# Design review: a minibinder against a Pam3 gp18 plug domain protein

The starting design is a 78-residue minibinder set against a cyanophage baseplate Pam3 plug gp18 domain-containing protein from Halobacteriales, possibly just one domain of it. All structures and outcomes here are computed rather than measured, and real binding may differ.

Target sequence: MTVETIPIPTEKAKRKEPIRLETTELDAWPGHRFEIRFDWNGQLDRWVLRLTHVETGREFVRAPACLMREYALDPYVTFVLFDPANQAERVTPENLGDGVELGVFPGPGGGS

Starting binder: MIKLSKKEYDEGFEIFQKAYKDAMKEVKKKGIKTKKAFEKAMEESFKKEGGNPKIDYRQYMSDRLQKFFMKRAGIKDD

Here is the predicted structure of the unmutated complex.
């Protein structure tokens, strides 16, 4: 299983600016594009993650951005935020894209 | 395996995260390389952090993601 990572602009993250990305064609689900949005919510002290399937315009996810949480866009892909170095306590403006990575897996998300 | 409600998942996920982080620290510190030893570390950490004893910590994360993180940590399937 190949895990693709999505580059995140760290300078925008550090400045708490809205981040909007659109995937290129992913190996995980060819022929489909996904819009990825991070918006900083100062009241929650959290990034809010929004994930949309571009071709249908369907928003699948609107939730606080958490480490190790699976964000499913069934049946297409699942996104996860993770820290390979196991240093971060949570997703912050300082670590988003710089320590904390956004990975994508093919197919449905799931619990055990 | 216990099926979690959305409420149970949301309420317990931070405890699971902390337990996982603690377990990975033990992996590095003790040089844990087997799945059995990692699972024991996870069970102990989950309990220590206040995890619900009726819930299997594995219910917070899919098998494929668990395998992905274990492989990155150098933990072998025994």
């Amino acid at each position: 299983m190949t895990v693709e990572t999505i580059p995140i602009p760290t300078e925008k993250a550090k400045r708490k600016e809205p981040i909007r990305l659109e995937t290129t064609e992913l190996d995980a689900w060819p022929g489909h594009r996904f819009e990825i949005r991070f918006d900083w919510n100062g009241q929650l002290d959290r990034w809010v993650l929004r994930l949309t399937h571009v071709e249908t315009g369907r928003e699948f996810v609107r939730a606080p951005a958490c480490l190790m949480r699976e964000y499913a866009l069934d049946p297409y892909v699942t996104f996860v935020l993770f820290d390979p170095a196991n240093q971060a306590e949570r997703v912050t403006p300082e670590n988003l894209g710089d320590g904390v990575e956004l990975g994508v897996f093919p197919g449905p998300g799931g619990g055990s | 395996m216990i099926k979690l409600s959305k409420k149970e998942y949301d309420e317990g996920f931070e405890i699971f995260q902390k337990a996982y982080k603690d377990a990975m620290k033990e992996v590095k510190k003790k040089g844990i390389k087997t799945k059995k030893a990692f699972e024991k570390a996870m069970e102990e950490s989950f309990k220590k952090e206040g995890g619900n004893p009726k819930i299997d910590y594995r219910q917070y994360m899919s098998d494929r993601l668990q395998k992905f993180f274990m492989k990155r940590a150098g933990i072998k399937d025994d």

The binder docks mainly through two helices. Helix 1 runs along the target's Leu67, Met68 and Arg69, and its Lys21 reaches the target loop from Asn86 to Glu89. Helix 3 lays Leu65, Phe68 and Phe69 over a hydrophobic patch that includes the target's strand residues Val80, Phe82 and Phe105. Just before that helix, binder Ser62 hydrogen-bonds to target Glu70.

## Round 1: S62D and R64N

With S62D and R64N, predicted binding weakens. Binder Ser62 hydrogen-bonds to target Glu70, whereas Asp62 puts a negative charge beside it. Binder Asn64 still touches target Phe105 but lacks the arginine's reach to target Met1 and its hydrogen bonds to Thr78 and the backbone of Pro106 and Pro108. Repulsion and lost contacts could both contribute.

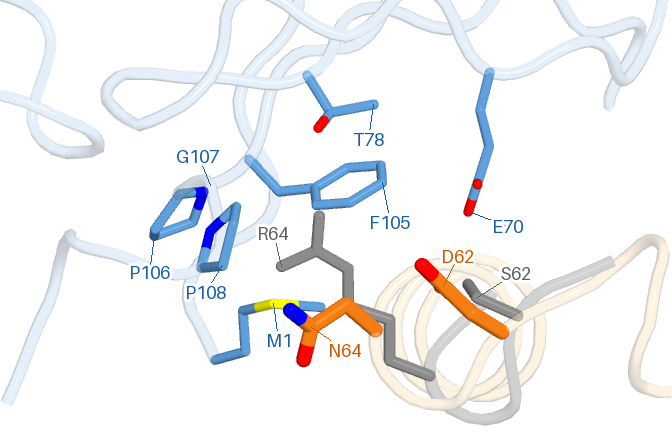
R64N and S62D near target Met1, Glu70, Thr78 and Phe105, with old side chains in gray, new ones in orange and target residues in blue. Dashes in these pictures mark polar contacts in a single prediction; the text counts only contacts that most of the models share.

## Round 2: D63L

D63L on the binder leaves predicted binding about level with the running best. Neither aspartate nor leucine holds a lasting target contact from this helix 3 position, which probably explains the indifference. The starting design stays.

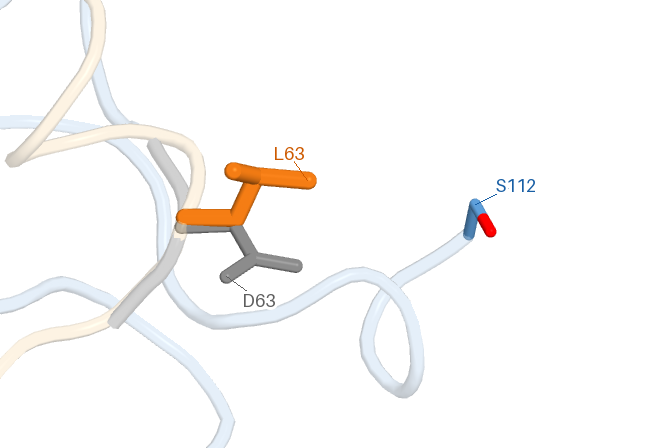
D63L with target Ser112.

## Round 3: F13A and M61G

The model says F13A and M61G greatly weaken the interface. Binder Phe13 rests against target Met68 and Arg69, and the binder's loop residue Met61 also covers Met68. Both changes strip away nonpolar surface, a plausible cause, but the variant has no reliable placement from which to read new contacts.

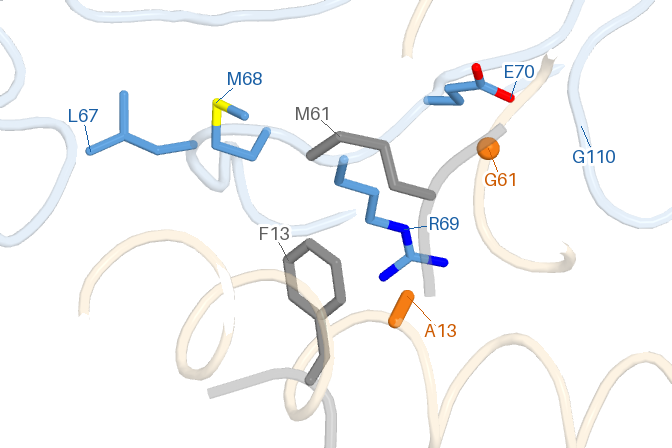
F13A and M61G around target Leu67, Met68, Arg69 and Glu70.

## Round 4: S62D and L65V

The call for S62D and L65V is that predicted binding goes down. Binder Leu65 spans target Glu70, Val80 and Phe105. Valine is shorter and less suited to a helix, and Asp62 again replaces a hydrogen-bond partner of target Glu70 with an acid. The docking is uncertain, so both explanations are tentative.

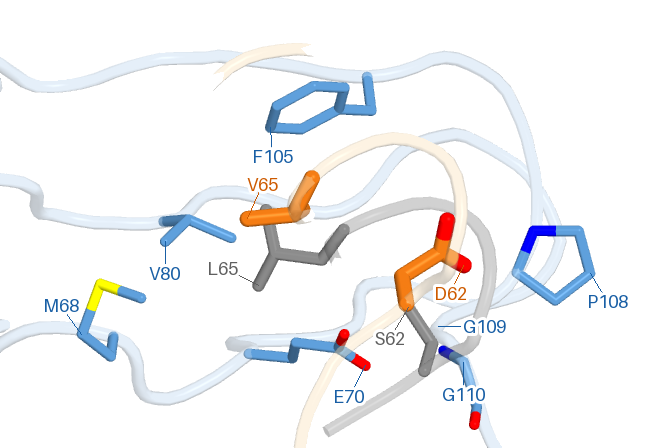
L65V and S62D near target Glu70, Val80 and Phe105.

## Round 5: M24G and R58Q

If the binder takes on M24G and R58Q, its engagement with the target will likely be impaired. Methionine and glycine at position 24 both only graze target Asn86, and loop position 58 makes no stable contact either way. Binder Lys21 loses a backbone hydrogen bond to Asn86 while Tyr20 gains a bond to it, so the contacts explain little. Glycine may destabilize helix 1.

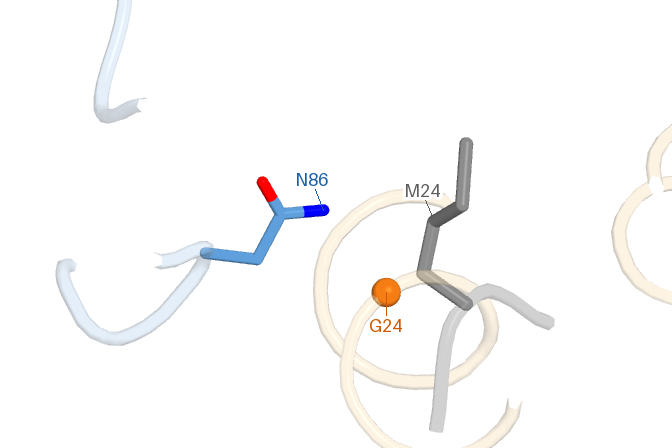
M24G beside target Asn86.

## Round 6: D10E and R64E

With D10E and R64E, predicted binding improves, and both changes enter the running best. Binder Glu10 keeps the salt bridge to target Arg69 on a longer side chain. Binder Glu64 still lies against target Met1 and Phe105 but gives up the arginine's hydrogen bonds, which suggests they are dispensable and makes Asp62 the likelier liability in round 1. The contacts do not show which change brings the gain.

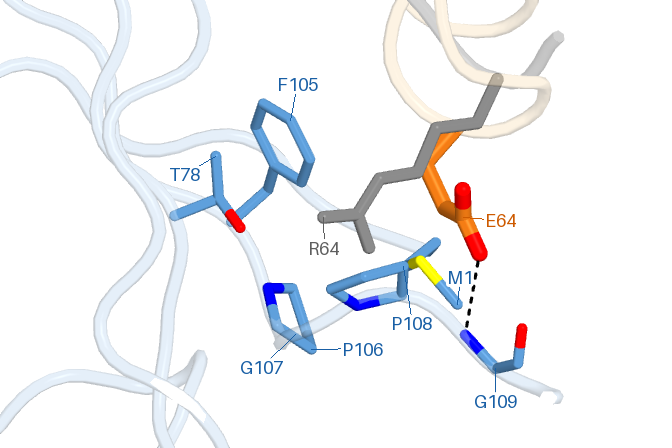
R64E near target Met1, Thr78, Phe105 and Pro108.

## Round 7: F13A and R72E

F13A and R72E on the binder put predicted binding below the running best. Ala13 loses target Met68 and scarcely reaches Arg69. In the running best, binder Arg72 leans on target Phe82 and Pro84, but Glu72 finds no steady partner. The binder shifts on the target, perhaps because both helices lose support at once.

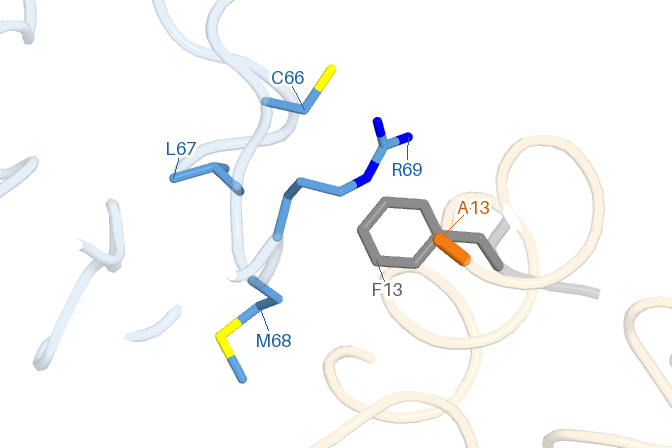
F13A facing target Leu67, Met68 and Arg69.

## Round 8: Y20N and K21Q

The model says Y20N and K21Q weaken the interface. The binder's Tyr20 ring covers target Met68, which the small, polar Asn20 only brushes. Binder Gln21 still touches target Glu89, but the lysine's salt bridge is gone, as are its hydrogen bonds to target Asn86 and Ala88. Either loss could matter.

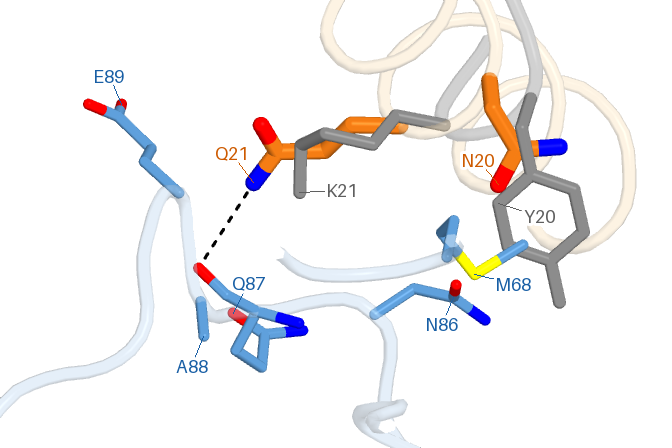
K21Q and Y20N near target Met68, Asn86, Ala88 and Glu89.

## Round 9: F16L and M24H

The call for F16L and M24H is that predicted binding stays about flat. Binder Leu16 takes over the phenylalanine's contact with target Met68, so an aliphatic group seems adequate here. Binder His24 adds a hydrogen bond to target Asn86, but Lys21 loses its bonds to that residue and Gln17 its bond to target Leu67. Gains and losses may cancel, and neither change is kept.

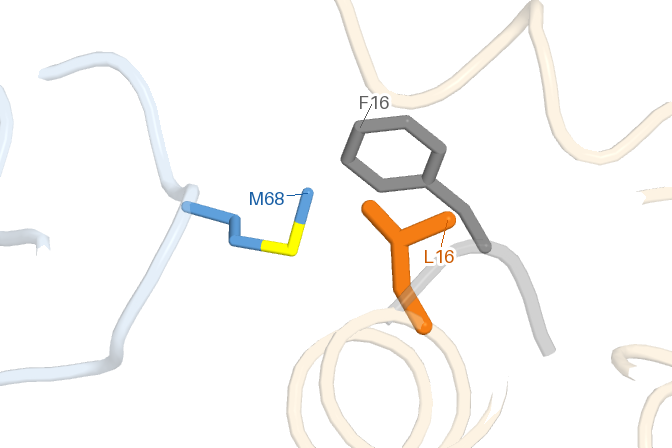
F16L against target Met68.

## Round 10: Y60F and I75V

If the binder takes on Y60F and I75V, its engagement will likely be enhanced. Both loop changes are carried forward. Position 60 only skims target Met68 and Glu70 with or without its hydroxyl, and position 75 has no lasting contact in either form. Binder Lys21 gains packing on target Glu89 while Arg72 leaves target Phe82, which hardly explains the result. The effect may work through the binder's own fold.

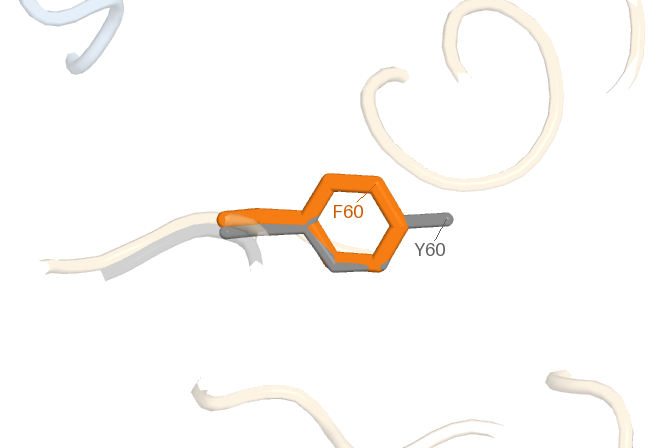
Y60F, with no target residue near enough to be drawn.

## Round 11: F13R

With F13R, predicted binding weakens sharply. Binder Arg13 hydrogen-bonds to the backbone of target Leu67 and Met68, but it gives up the ring's packing on Met68 and brings a positive charge close to target Arg69. Binder Gln17 also loses its bond to Leu67. As a lone change, this is good evidence that new hydrogen bonds do not make up for lost packing and like charges here.

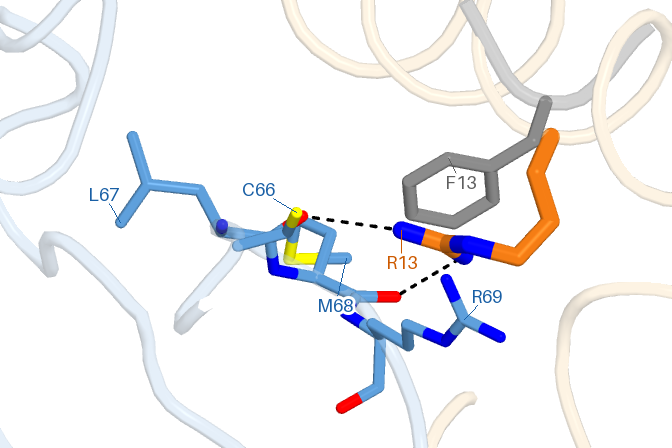
F13R beside target Leu67, Met68 and Arg69.

## Round 12: F13Y and F68Y

F13Y and F68Y on the binder lower predicted binding relative to the running best. Each adds a hydroxyl. Binder Tyr13 keeps target Arg69 but slips off Met68, and Gln17 loses its bond to target Leu67. Binder Tyr68 keeps the phenylalanine's contacts with target Val3 and Phe82. The visible damage is around position 13, though a polar group near the hydrophobic patch may also be costly.

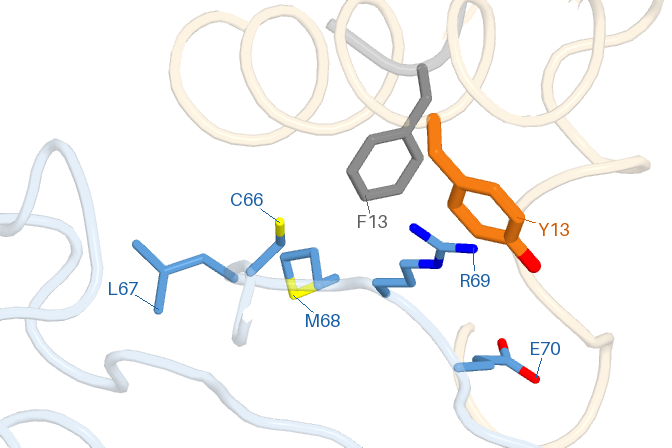
F13Y near target Leu67, Met68 and Arg69.

## Round 13: K21Y

The model says K21Y weakens the interface. Binder Tyr21 lies along target Asn86, Gln87 and Ala88 and keeps a hydrogen bond to the Ala88 backbone. However, it loses the lysine's bonds to Asn86 and the salt bridge to target Glu89. Together with round 8, this suggests that the loop prefers a flexible, positive side chain.

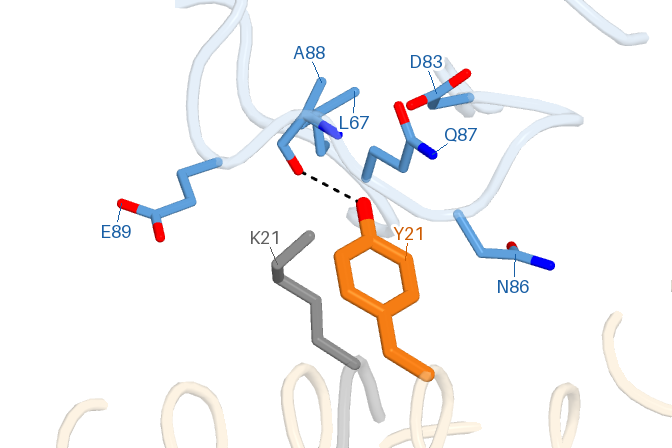
K21Y along target Asn86, Gln87, Ala88 and Glu89.

## Round 14: F13M and F68H

The call for F13M and F68H is that predicted binding is down. Binder Met13 holds target Arg69 but not Met68, and binder His68 holds target Val3 but not Phe82. Neither the flexible chain nor the smaller polar ring appears to bridge its two partners as phenylalanine does, although their separate costs are unknown.

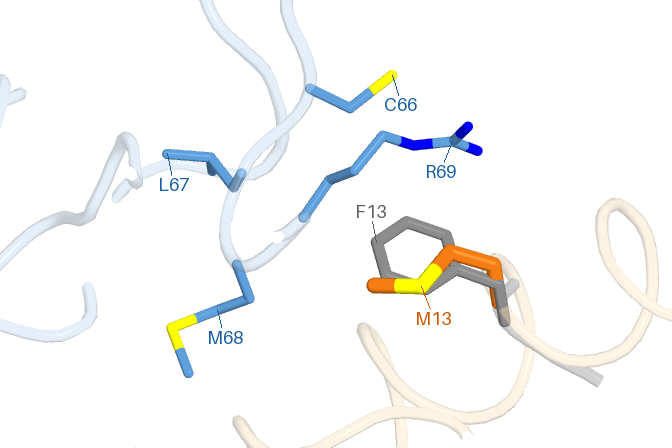
F13M near target Met68 and Arg69.

## Round 15: F68V

If the binder takes on F68V, its engagement will likely be impaired. Binder Val68 still meets target Val3 but falls short of Phe82. Binder Arg72 moves from target Pro84 onto Phe82, apparently without compensating. Since valine is also nonpolar, this lone change suggests that size and shape matter as well as hydrophobicity.

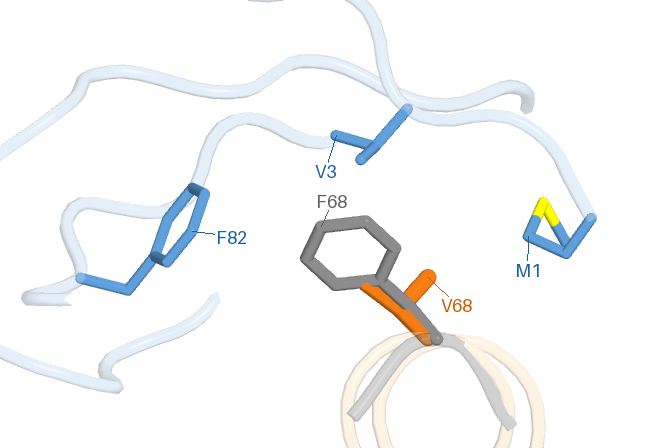
F68V near target Met1, Val3 and Phe82.

## Round 16: L65Y and F68M

With L65Y and F68M, predicted binding falls steeply. Binder Tyr65 adds target Met68 to the leucine's contacts, and the methionine at binder position 68 spreads onto target Val80, Gly103 and Phe105. Yet the binder shifts, and its Phe69 loses both target Met68 and Phe82. The bulky tyrosine may wedge the helix out of place, so touching more residues need not mean a better fit.

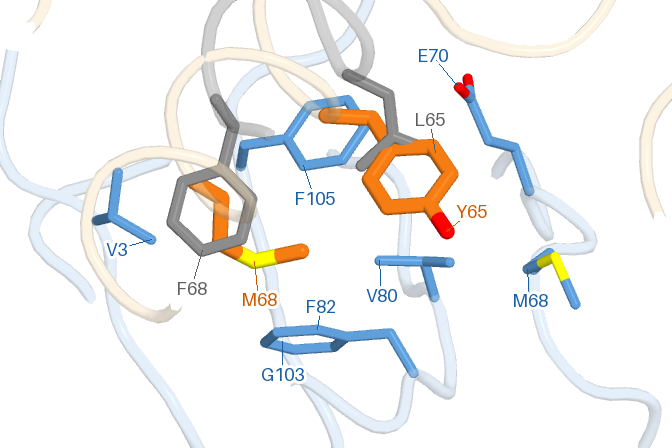
L65Y and F68M over target Val3, Met68, Val80, Phe82 and Phe105.

## Round 17: F13Y and L65S

F13Y and L65S on the binder drop predicted binding far below the running best. This time binder Tyr13 keeps both target Met68 and Arg69 and adds hydrogen bonds to their backbone. Binder Ser65 bonds to target Glu70 and touches Phe105 but leaves Val80 uncovered. The larger fall than in round 12 points toward the serine, though no variant tests it alone.

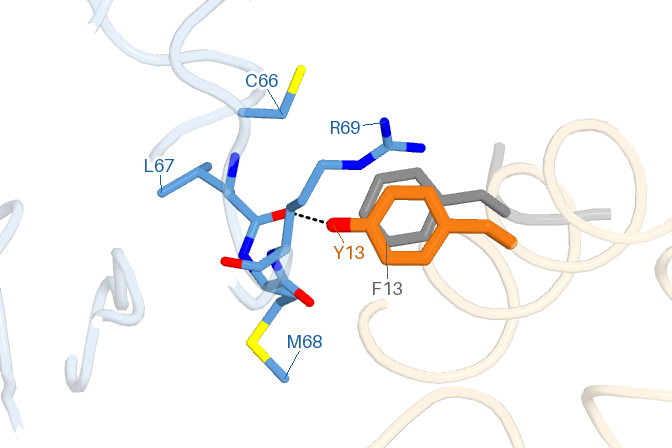
F13Y against target Leu67, Met68 and Arg69.

## Round 18: M24S and L65K

The model says M24S and L65K severely weaken the interface. Binder Lys65 forms a salt bridge with target Glu70 and touches Thr78 and Phe105, but it too abandons Val80. Binder Ser24 bonds to target Asn86, while Lys21 loses its bonds to Asn86 and Ala88. Round 9 tolerates a similar exchange at Asn86, so replacing the leucine with a charge is the likelier cause.

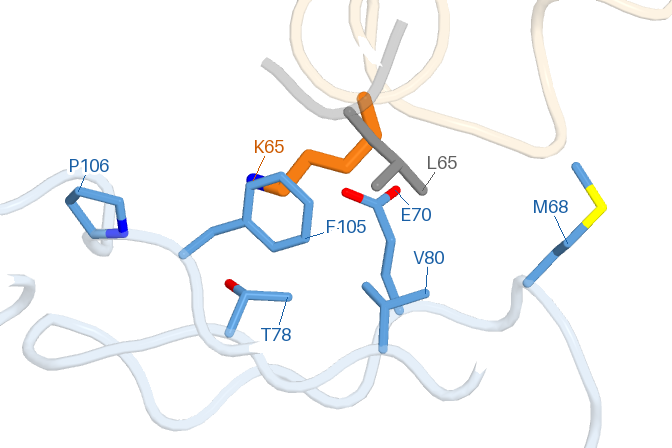
L65K near target Glu70, Thr78, Val80 and Phe105.

## Round 19: Y20F

The call for Y20F is that predicted binding goes up, and the change is kept. Binder Phe20 covers target Met68 as the tyrosine does. Binder Leu65 now reaches Met68 too, while Arg72 leaves target Pro84. Removing the hydroxyl may let the nonpolar cluster close more snugly around the methionine.

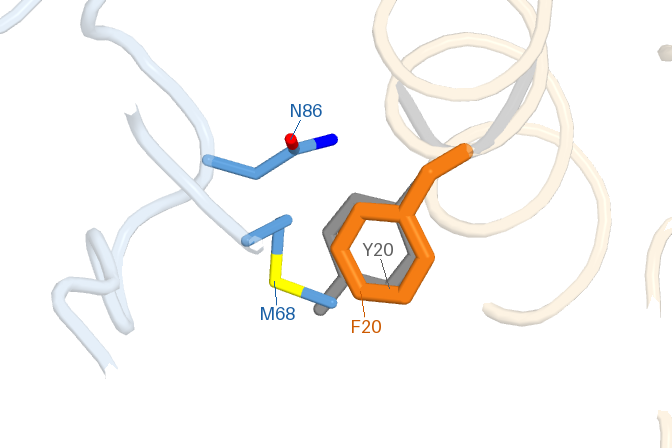
Y20F near target Met68 and Asn86.

## The overall best

The design from round 19 is the best overall, carrying D10E, Y20F, Y60F, R64E and I75V. It is predicted to bind far better than the start, and its interface is modelled with confidence.

Final binder: MIKLSKKEYEEGFEIFQKAFKDAMKEVKKKGIKTKKAFEKAMEESFKKEGGNPKIDYRQFMSDELQKFFMKRAGVKDD

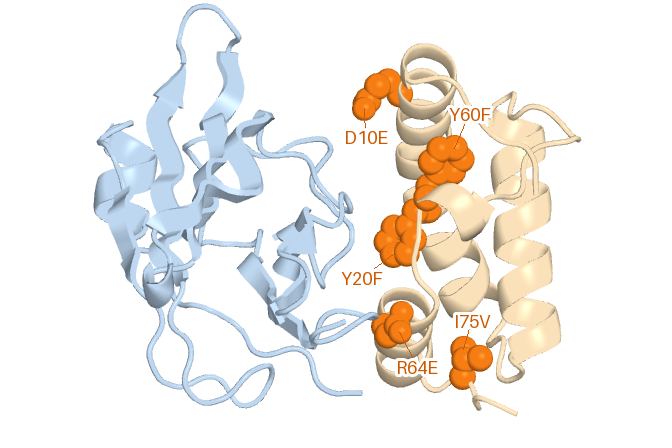
The whole final complex, with the target in pale blue, the binder in pale orange and side chains that differ from the start as orange spheres.

## What this target wants from a binder

The predictions favor a nonpolar enclosure around target Met68, built from binder Phe13, Phe16, Phe20, Leu65 and Phe69. Phenylalanine fares best at position 13 and beats tyrosine at 20, while leucine seems tolerated at 16. Over the target's strands, they favor Leu65 on Val80 and Phe105, with Phe68 bridging Val3 and Phe82. Every variant replacing either of those two binder residues fares worse, though usually alongside a second change.

Around this core, the favored polar contacts are an acid at binder position 10 for target Arg69, Gln17 for the target's Leu67 backbone, Lys21 for target Asn86, Ala88 and Glu89, and Ser62 for target Glu70. Binder position 64 does not appear to need arginine's hydrogen bonds.

The predictions argue against like charges beside target Arg69 or Glu70, against shrinking the core side chains at binder positions 13, 65 and 68, and against trading their close packing for extra hydrogen bonds or a salt bridge.